A nanobody against a rotifer ADP-ribosyltransferase

The surface this nanobody covers is a stretch of beta strand flanked by helices and loops, where aromatic side chains lie among charged ones. It belongs to an NAD(P)(+)--arginine ADP-ribosyltransferase from a bdelloid rotifer. All the structures and binding effects described here come from computation, and none has been measured.

The target: MNEFDEAIEKLDIDNELQSLAMELEREGLKLGKRTEAEILINELHTLRGATPDKMGQGCLRLYSMQTFLYPQLNQFLREGDRTKIETYKPFVRLLCYYFNHPASIEVHSMEVYRGMNLSLSMINAYRKATESGISFRWAGFSSTSKNREFAEDFNTNTFFIMQLKKIYSRDKKAIDISIYSEFPEEEEVLLKPGVEFTVEKVKYDDRKKKHYIYLNVYI

The starting nanobody: QVQLQESGGGLVQPGGSLRLSCAASGSPVSTLNNGWYRQAPGKQREQVATIGRGGSIYYADSVKGRFTISRDNAKNTVYLQMNSLKPEDTAVYYCNALEYLDDDVFEESWGQGTQVTVSS

Co-folded model of the target and the binder:
Amino acid sequence: MNEFDEAIEKLDIDNELQSLAMELEREGLKLGKRTEAEILINELHTLRGATPDKMGQGCLRLYSMQTFLYPQLNQFLREGDRTKIETYKPFVRLLCYYFNHPASIEVHSMEVYRGMNLSLSMINAYRKATESGISFRWAGFSSTSKNREFAEDFNTNTFFIMQLKKIYSRDKKAIDISIYSEFPEEEEVLLKPGVEFTVEKVKYDDRKKKHYIYLNVYI
Amino acid sequence: QVQLQESGGGLVQPGGSLRLSCAASGSPVSTLNNGWYRQAPGKQREQVATIGRGGSIYYADSVKGRFTISRDNAKNTVYLQMNSLKPEDTAVYYCNALEYLDDDVFEESWGQGTQVTVSS
């Protein structure tokens, strides 16, 4: 029995999903996004009594939807918001466990991309990191793309070129979620919270006015 | 880079108490997410307690009510007060620190560990 199936059997999933639904309703009201909250809550209801496979797929679909959910989850992971820890932690746990579920679409060693706007101080921190060899981690989930053309088309000041390097571990840290996305052409690869990376080099393209940051990411 | 040094481990009888200390240098503990983890022989390292830079605290169910994490900013030290110790608490205890570069990116540092043995 895998970790995800064990988590489902040991958790009071129906009560945890109900708690999440109540929090999503509250957050939807607070954010002025009641329609998004209703969509999320309806999708949560389809997971009641679901098989482990459908539960995991449903969690990925909920995360990937263009709603306030994924920003809220990642904010929780970054800040550890005490008021939401009992509500969001179980859902984040299920997502992370599903990375290791046999039905998840594992990503092997390959190159993925992400555009971001970074402050000058953060760009300099990446440049300094090339000299030290220090490893870093992302606190939240990281959305990346296999499609360089799509990812680079955004008008951002920084572009990450990430070499995913499979290391020895039972823990899958990258999965392909494109089939759950509203925009499959993005070819989205989701990276797990806490995935480790090092900075290989930082380049500046003066014509494009863009920083290119090359990472090794250990999946 | 943050450096961490644990102390306070040892041998104790069931029902006894220990206080673990994790002295930090390189950054103020008030700016770090700090945690205590433990690893028993042949088992995976597990989270025991954490204290975030915003003051939020988490305990694993197995230790809730018995263990208390705290932080002394003046001494730059994180503590784990362990009461009502059980043989199942026997493990090497590690402290860690997450130092954030921005809201999302952090560097993780670990101490070398301190042995806690609860003899039955």
């Amino acid at each position: 029995m895998n970790e995800f199936d064990e988590a489902i059997e040991k958790l009071d999933i129906d009560n945890e999903l109900q708690s999440l639904a109540m929090e999503l309703e509250r957050e939807g009201l607070k954010l002025g996004k009641r329609t998004e909250a209703e969509i999320l809550i309806n999708e949560l209801h389809t997971l009641r009594g679901a098989t482990p496979d459908k539960m995991g797929q449903g969690c990925l679909r909920l995360y990937s939807m263009q709603t306030f959910l994924y920003p809220q989850l990642n904010q929780f992971l970054r800040e550890g918001d005490r008021t939401k820890i009992e509500t969001y932690k179980p859902f984040v746990r299920l997502l992370c466990y599903y990375f290791n579920h046999p039905a998840s679409i594992e990503v092997h060693s390959m190159e993925v991309y992400r555009g971001m706007n970074l402050s000058l101080s953060m760009i300099n921190a990446y440049r300094k990191a090339t000299e030290s060899g220090i490893s870093f981690r992302w606190a939240g989930f990281s959305s990346t793309s296999k499609n360089r053309e799509f990812a680079e088309d955004f008008n951002t000041n920084t572009f990450f070129i990430m070499q995913l390097k499979k290391i020895y571990s039972r823990d899958k840290k990258a999965i392909d979620i494109s089939i759950y996305s509203e925009f499959p052409e993005e070819e989205e690869v989701l990276l797990k919270p806490g995935v480790e990376f090092t900075v290989e080099k930082v380049k500046y393209d003066d014509r494009k006015k863009k920083h290119y940051i090359y990472l090794n990411v250990y999946i | 880079q943050v450096q961490l040094q644990e102390s306070g481990g040892g041998l104790v009888q069931p029902g006894g108490s220990l206080r673990l200390s994790c002295a930090a240098s390189g950054s103020p503990v008030s700016t770090l997410n700090n945690g205590w983890y433990r690893q028993a022989p042949g088992k995976q390292r597990e989270q025991v307690a954490t204290i975030g830079r915003g003051g939020s605290i988490y305990y694993a169910d197995s230790v809730k009510g018995r263990f208390t994490i705290s932080r002394d900013n003046a001494k730059n030290t994180v503590y784990l007060q362990m009461n009502s110790l059980k043989p199942e608490d026997t493990a090497v205890y590690y402290c860690n620190a997450l130092e954030y570069l921005d809201d999302d990116v952090f560097e993780e540092s670990w101490g070398q560990g301190t042995q806690v043995t609860v003899s039955s």

Numbering runs sequentially along each chain, without an antibody numbering scheme. At the start, the binder's CDR3 loop lies along target residues 134 to 140, while CDR2 rests against the target's R82 and I85. Each mutant is made from the working design, the best so far, and compared with it.

D104N, V105T and E108G, all in CDR3, are probably a large impairment. Binder D104 and E108 form salt bridges with the target's R78 and R137, and V105 sits against its F136 and F197. The mutant gives up both charges and puts a hydroxyl in an oily spot. It has no reliable pose, and the three effects cannot be separated.

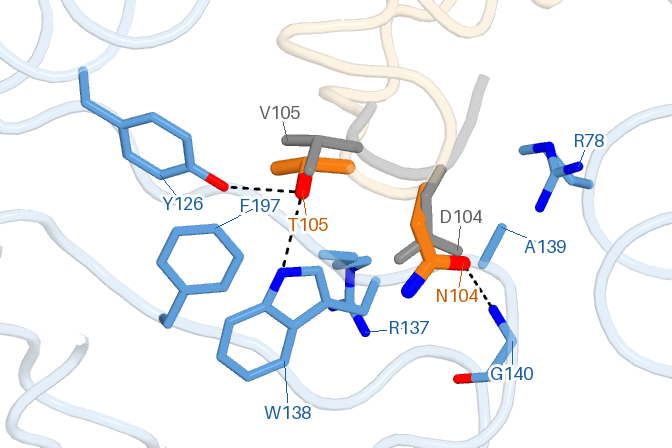
D104N and V105T near target R78, W138 and F197, with old side chains in gray, new ones in orange and target residues in blue. Throughout, dashed lines are the polar contacts of just the one model drawn; the text counts only contacts that most of the models share.

With G54N in CDR2, affinity probably stays level. The glycine has no steady contact, and the asparagine only grazes the target's E79. Binder L101 also picks up target A125, to no evident benefit, and the working design keeps its glycine.

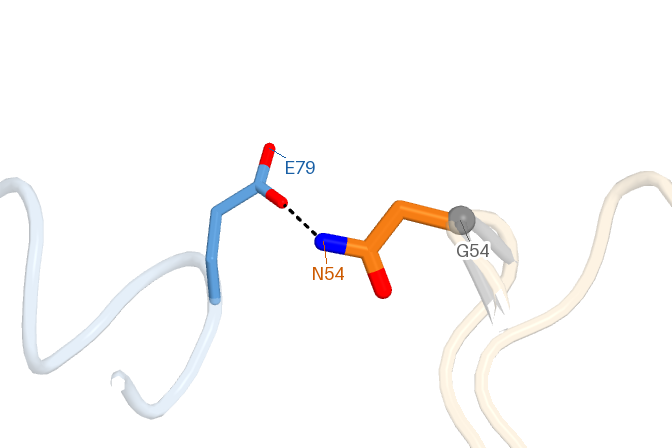
G54N beside target E79, with the old binder overlaid on the new pose.

F106D in CDR3 is predicted to reduce affinity sharply. The phenylalanine lies against the target's R137, W138 and A139 while its backbone hydrogen-bonds to that of R137. The mutant cannot be placed reliably, which suggests that a small acid is a poor substitute for the ring, even beside an arginine.

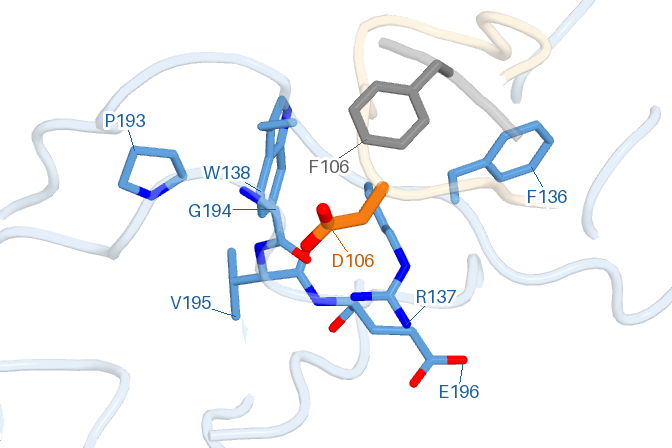
F106D near target R137, W138 and G194, with the mutant overlaid on the earlier pose.

In the D104E mutant, the modelled interaction is weaker. Besides pairing with target R78, the aspartate nestles against W138 and hydrogen-bonds to the backbone at A139 and G140. Glutamate keeps the charge but is one carbon longer, perhaps too long for this arrangement, though its pose is too uncertain to tell.

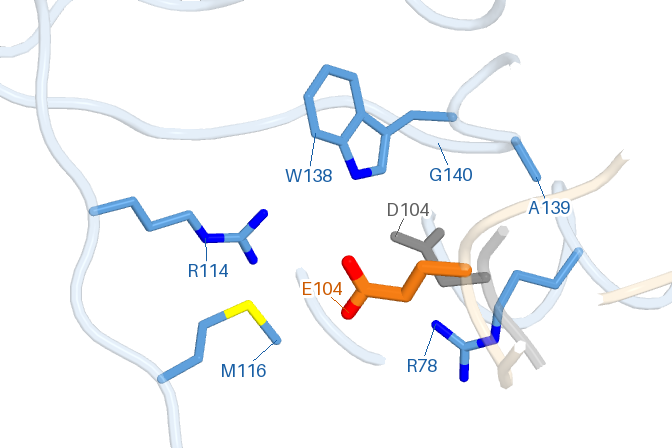
D104E near target R78, W138, A139 and G140.

Y58Q in CDR2, with L101V, D102V and D103K in CDR3, is a probable impairment. The original residues meet the target's I85, F136, M122 and, faintly, R78, respectively. Smaller side chains at 58 and 101 may cover less, and a lysine could be repelled by R78, but no dependable pose emerges to check either idea.

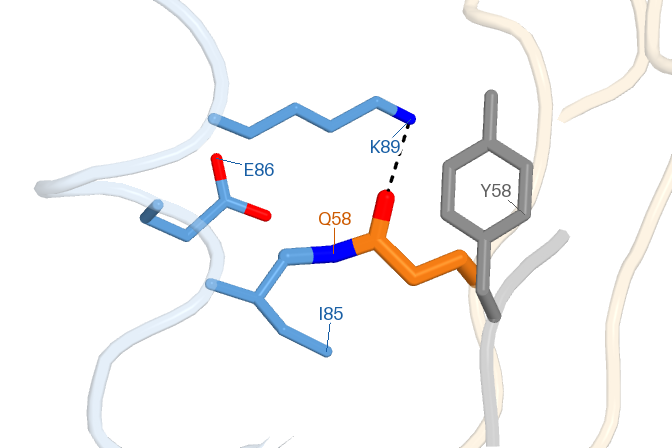
Y58Q near target I85, E86 and K89.

With S56E in CDR2 and L101V, D102G and D104P in CDR3, affinity probably sinks far below the working design's. The old residues touch the target's R82, F136, M122 and R78, respectively, and the new contacts are unresolved. Proline has neither aspartate's charge nor a backbone NH, making D104P a plausible culprit, though only one of four.

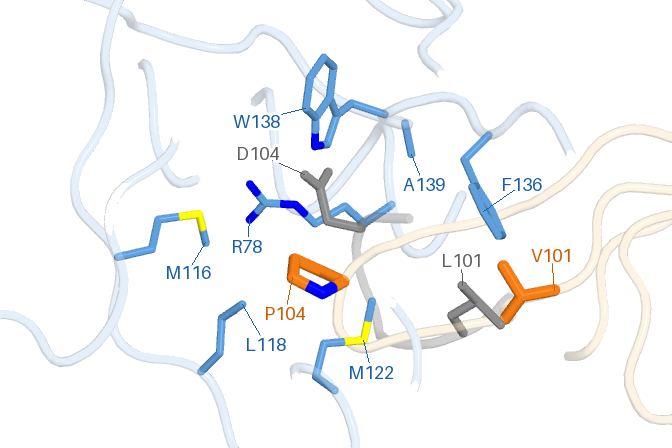
D104P and L101V near target R78, M122, F136 and W138, with the mutant overlaid on the earlier pose.

L101I alone is predicted to be neutral for affinity. Isoleucine keeps leucine's contact with target F136 and adds A125, while binder D102 gains a hydrogen bond to target Y126. Either hydrophobic shape seems to serve here, and leucine stays.

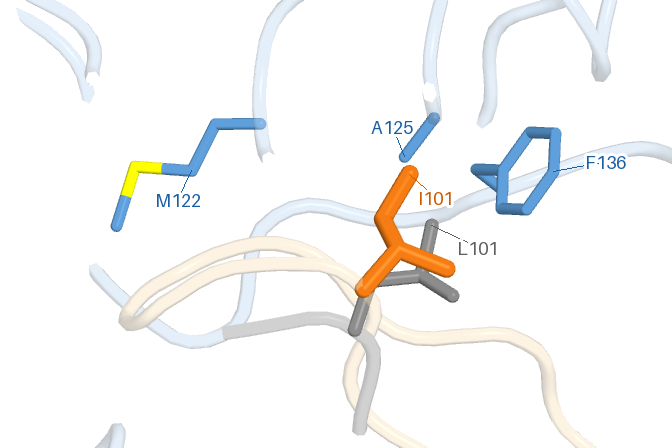
L101I beside target M122, A125 and F136.

In the F106G mutant, the computed interaction is much weaker. Glycine leaves no side chain to cover target residues 137 to 139, and no trustworthy pose is found. It could still make the backbone hydrogen bond in principle, so the ring itself appears to matter.

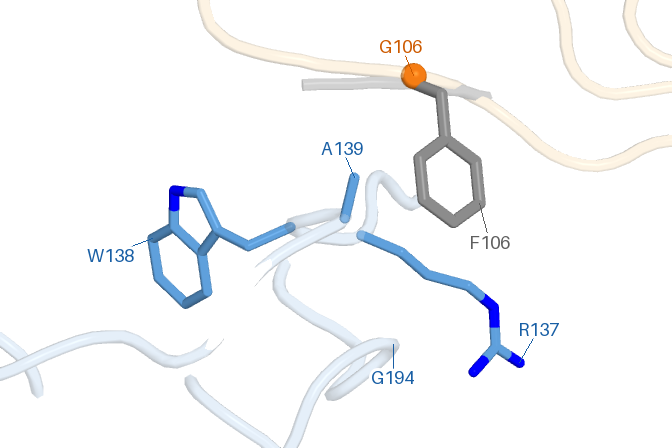
F106G near target R137, W138 and A139, with the mutant overlaid on the earlier pose.

F106Y is a probable improvement. Tyrosine retains the backbone hydrogen bond to target R137 and lies against the same R137, W138 and A139. Keeping the ring presumably preserves that fit, but the contacts do not reveal what the hydroxyl adds. This mutant becomes the working design.

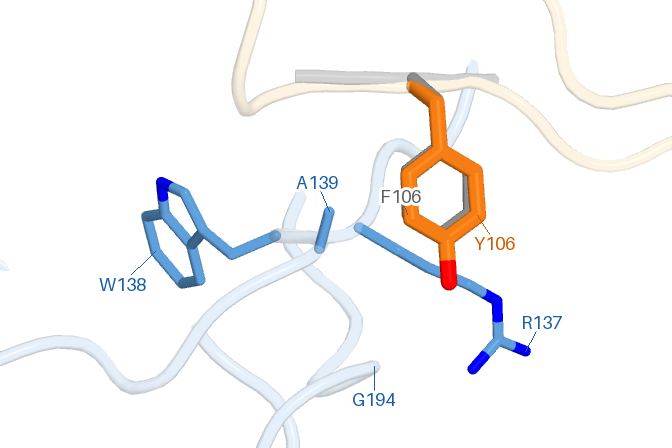
F106Y beside target R137, W138, A139 and G194.

With I57L in CDR2 and Y100F and Y106R in CDR3, affinity probably falls steeply. Binder I57 has no steady contact and Y100 just brushes the target's R78 and A139, whereas Y106 is closely engaged. The mutant's placement is uncertain, but arginine at 106 would lose the ring and bring a positive charge next to target R137.

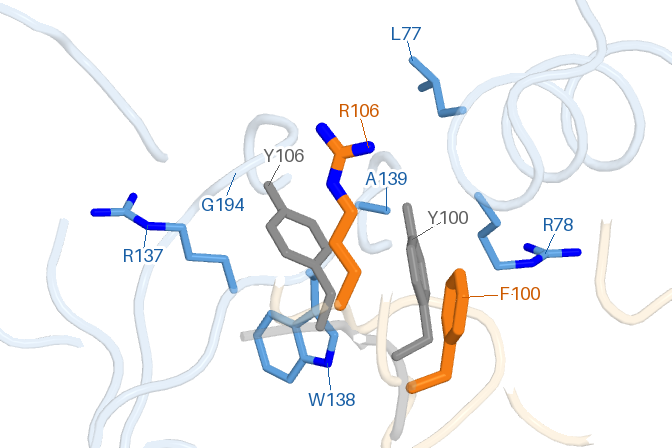
Y106R and Y100F near target R78, R137, W138 and A139.

I57L and Y100F, this time with L98Q in CDR3, are predicted to enhance affinity. Without the hydroxyl, F100 settles against the small, nonpolar A139 of the target. L57 lightly touches target R82, and position 98 makes no steady contact before or after. No single change can take the credit, and all three enter the working design. The comparison also points to Y106R as the likely trouble in the previous mutant.

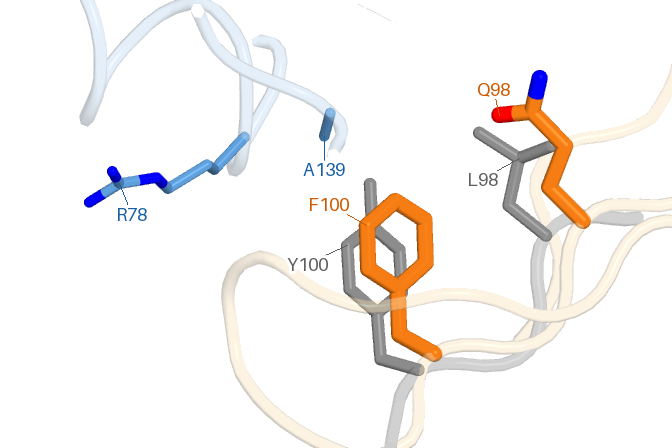
Y100F and L98Q, with target R78 and A139.

With S30E in CDR1, G54N and S56N in CDR2 and D102N in CDR3, the modelled interaction is stronger. N54 now hydrogen-bonds to the backbone of target E79. N56 does the same at G80 and rests against R82, both of which the serine only skimmed. Amides suit such exposed backbone, although G54N alone made no clear difference earlier. Position 30 still has no steady contact, and 102 stays against target M122. All four are carried forward, their separate shares unknown.

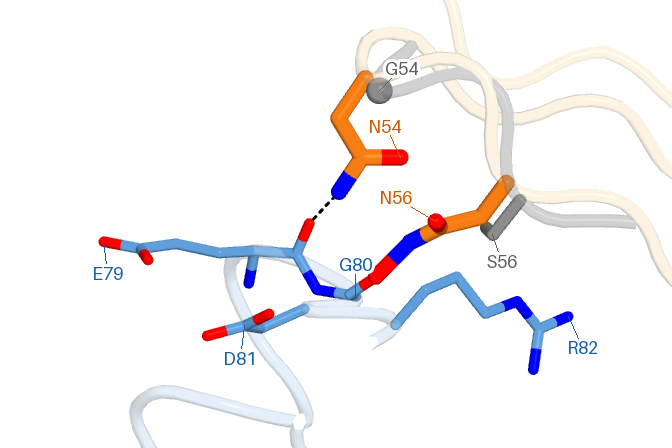
S56N and G54N beside target E79, G80, D81 and R82.

Q98H, D104E and E107A, all in CDR3, are probably a large impairment. E104 still touches target R78 and pairs backbones with A139, but loses the salt bridge, the W138 contact and the other hydrogen bonds to A139 and G140. That fits the earlier result for D104E alone. A107 keeps target F136 but lets go of I134, and binder F100 slips off A139. Position 98 remains out of steady contact.

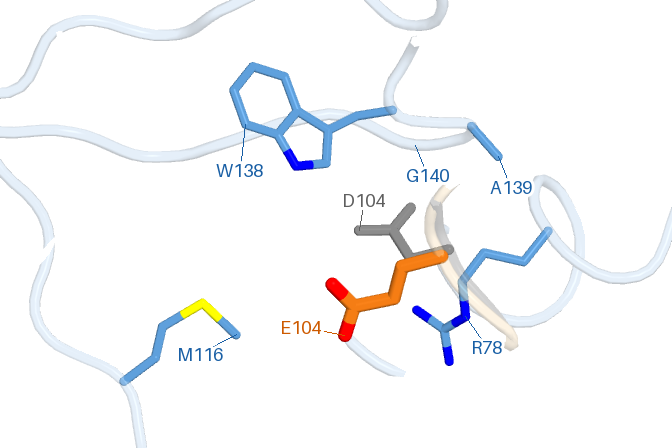
D104E among target R78, W138, A139 and G140.

With V105L in CDR3, affinity probably drops below the working design's. Valine now sits against the target's M122 and F136, and leucine extends to Y126 and F197 as well. However, binder L101 loses M122, and binder D103 moves against target R78, near the like-charged E79. The larger side chain may nudge the loop out of its preferred fit.

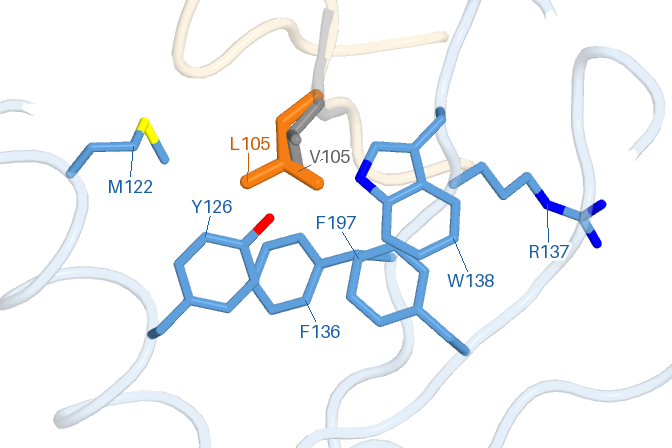
V105L among target M122, Y126, F136 and F197.

E108D is predicted to reduce affinity. Both acids form a salt bridge with target R137, but only glutamate also lies against the arginine. The extra carbon that seems unwelcome at 104 appears useful here.

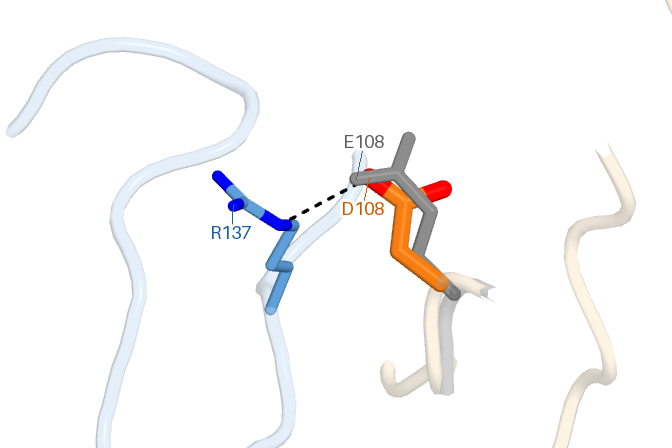
E108D beside target R137.

With R53A and N56T in CDR2 and F100Y and D104N in CDR3, the computed interaction is far weaker. N104 keeps the aspartate's packing and hydrogen bonds but cannot form its salt bridge with target R78. CDR2 loses the hydrogen bonds from R53, N54 and N56 to the backbone of target R78, E79 and G80, and binder Q47 and Y58 part from target E3. Y100 still meets target A139. Both the lost charge and the loosened CDR2 could contribute.

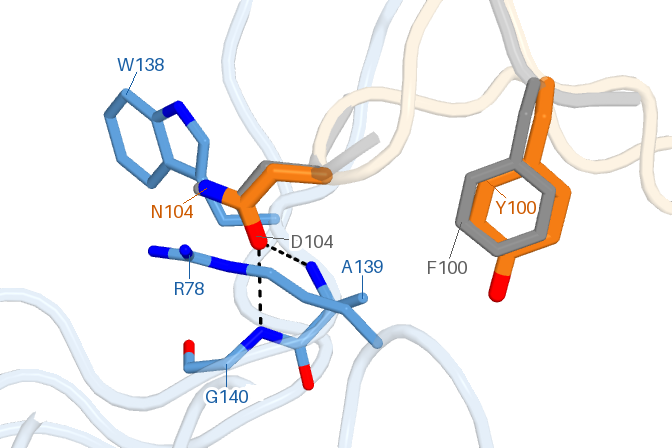
D104N and F100Y near target R78, W138, A139 and G140.

The best design overall carries S30E, G54N, S56N, I57L, L98Q, Y100F, D102N and F106Y. It is predicted to bind far better than the start, and its interface is modelled with confidence.

Its sequence: QVQLQESGGGLVQPGGSLRLSCAASGSPVETLNNGWYRQAPGKQREQVATIGRNGNLYYADSVKGRFTISRDNAKNTVYLQMNSLKPEDTAVYYCNAQEFLNDDVYEESWGQGTQVTVSS

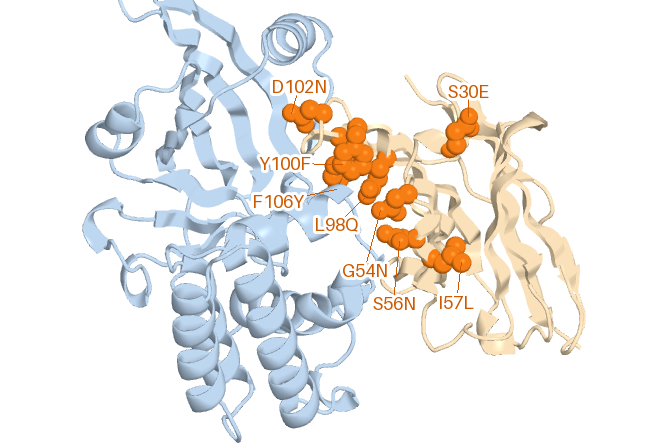
The final complex, with the target in pale blue, the binder in pale orange and side chains that differ from the start as orange spheres.

The predictions favor a binder whose CDR3 pairs backbones with the target's R137 and A139 and lays an aromatic ring from position 106 over R137, W138 and A139, with tyrosine ahead of phenylalanine. On either side they favor acids of particular lengths: aspartate at 104 for target R78, and glutamate at 108 for target R137. The oily patch around the target's M122 and F136 suits valine at 105 and leucine or isoleucine at 101, with binder E107 lying across I134 and F136.

With less certainty, since these changes came in groups, they favor phenylalanine at 100 against target A139, and R53, N54 and N56 as hydrogen-bond donors to the backbone of target residues 78 to 80. The framework's R45 and Q47 also hold the start of the target chain, though neither was varied.

The changes to avoid, going by the predictions, are removing the ring at 106, swapping the acid lengths at 104 or 108, enlarging 105 to leucine and probably neutralizing 104. On this surface, a side chain that fits seems to count for more than one that simply touches more of the target.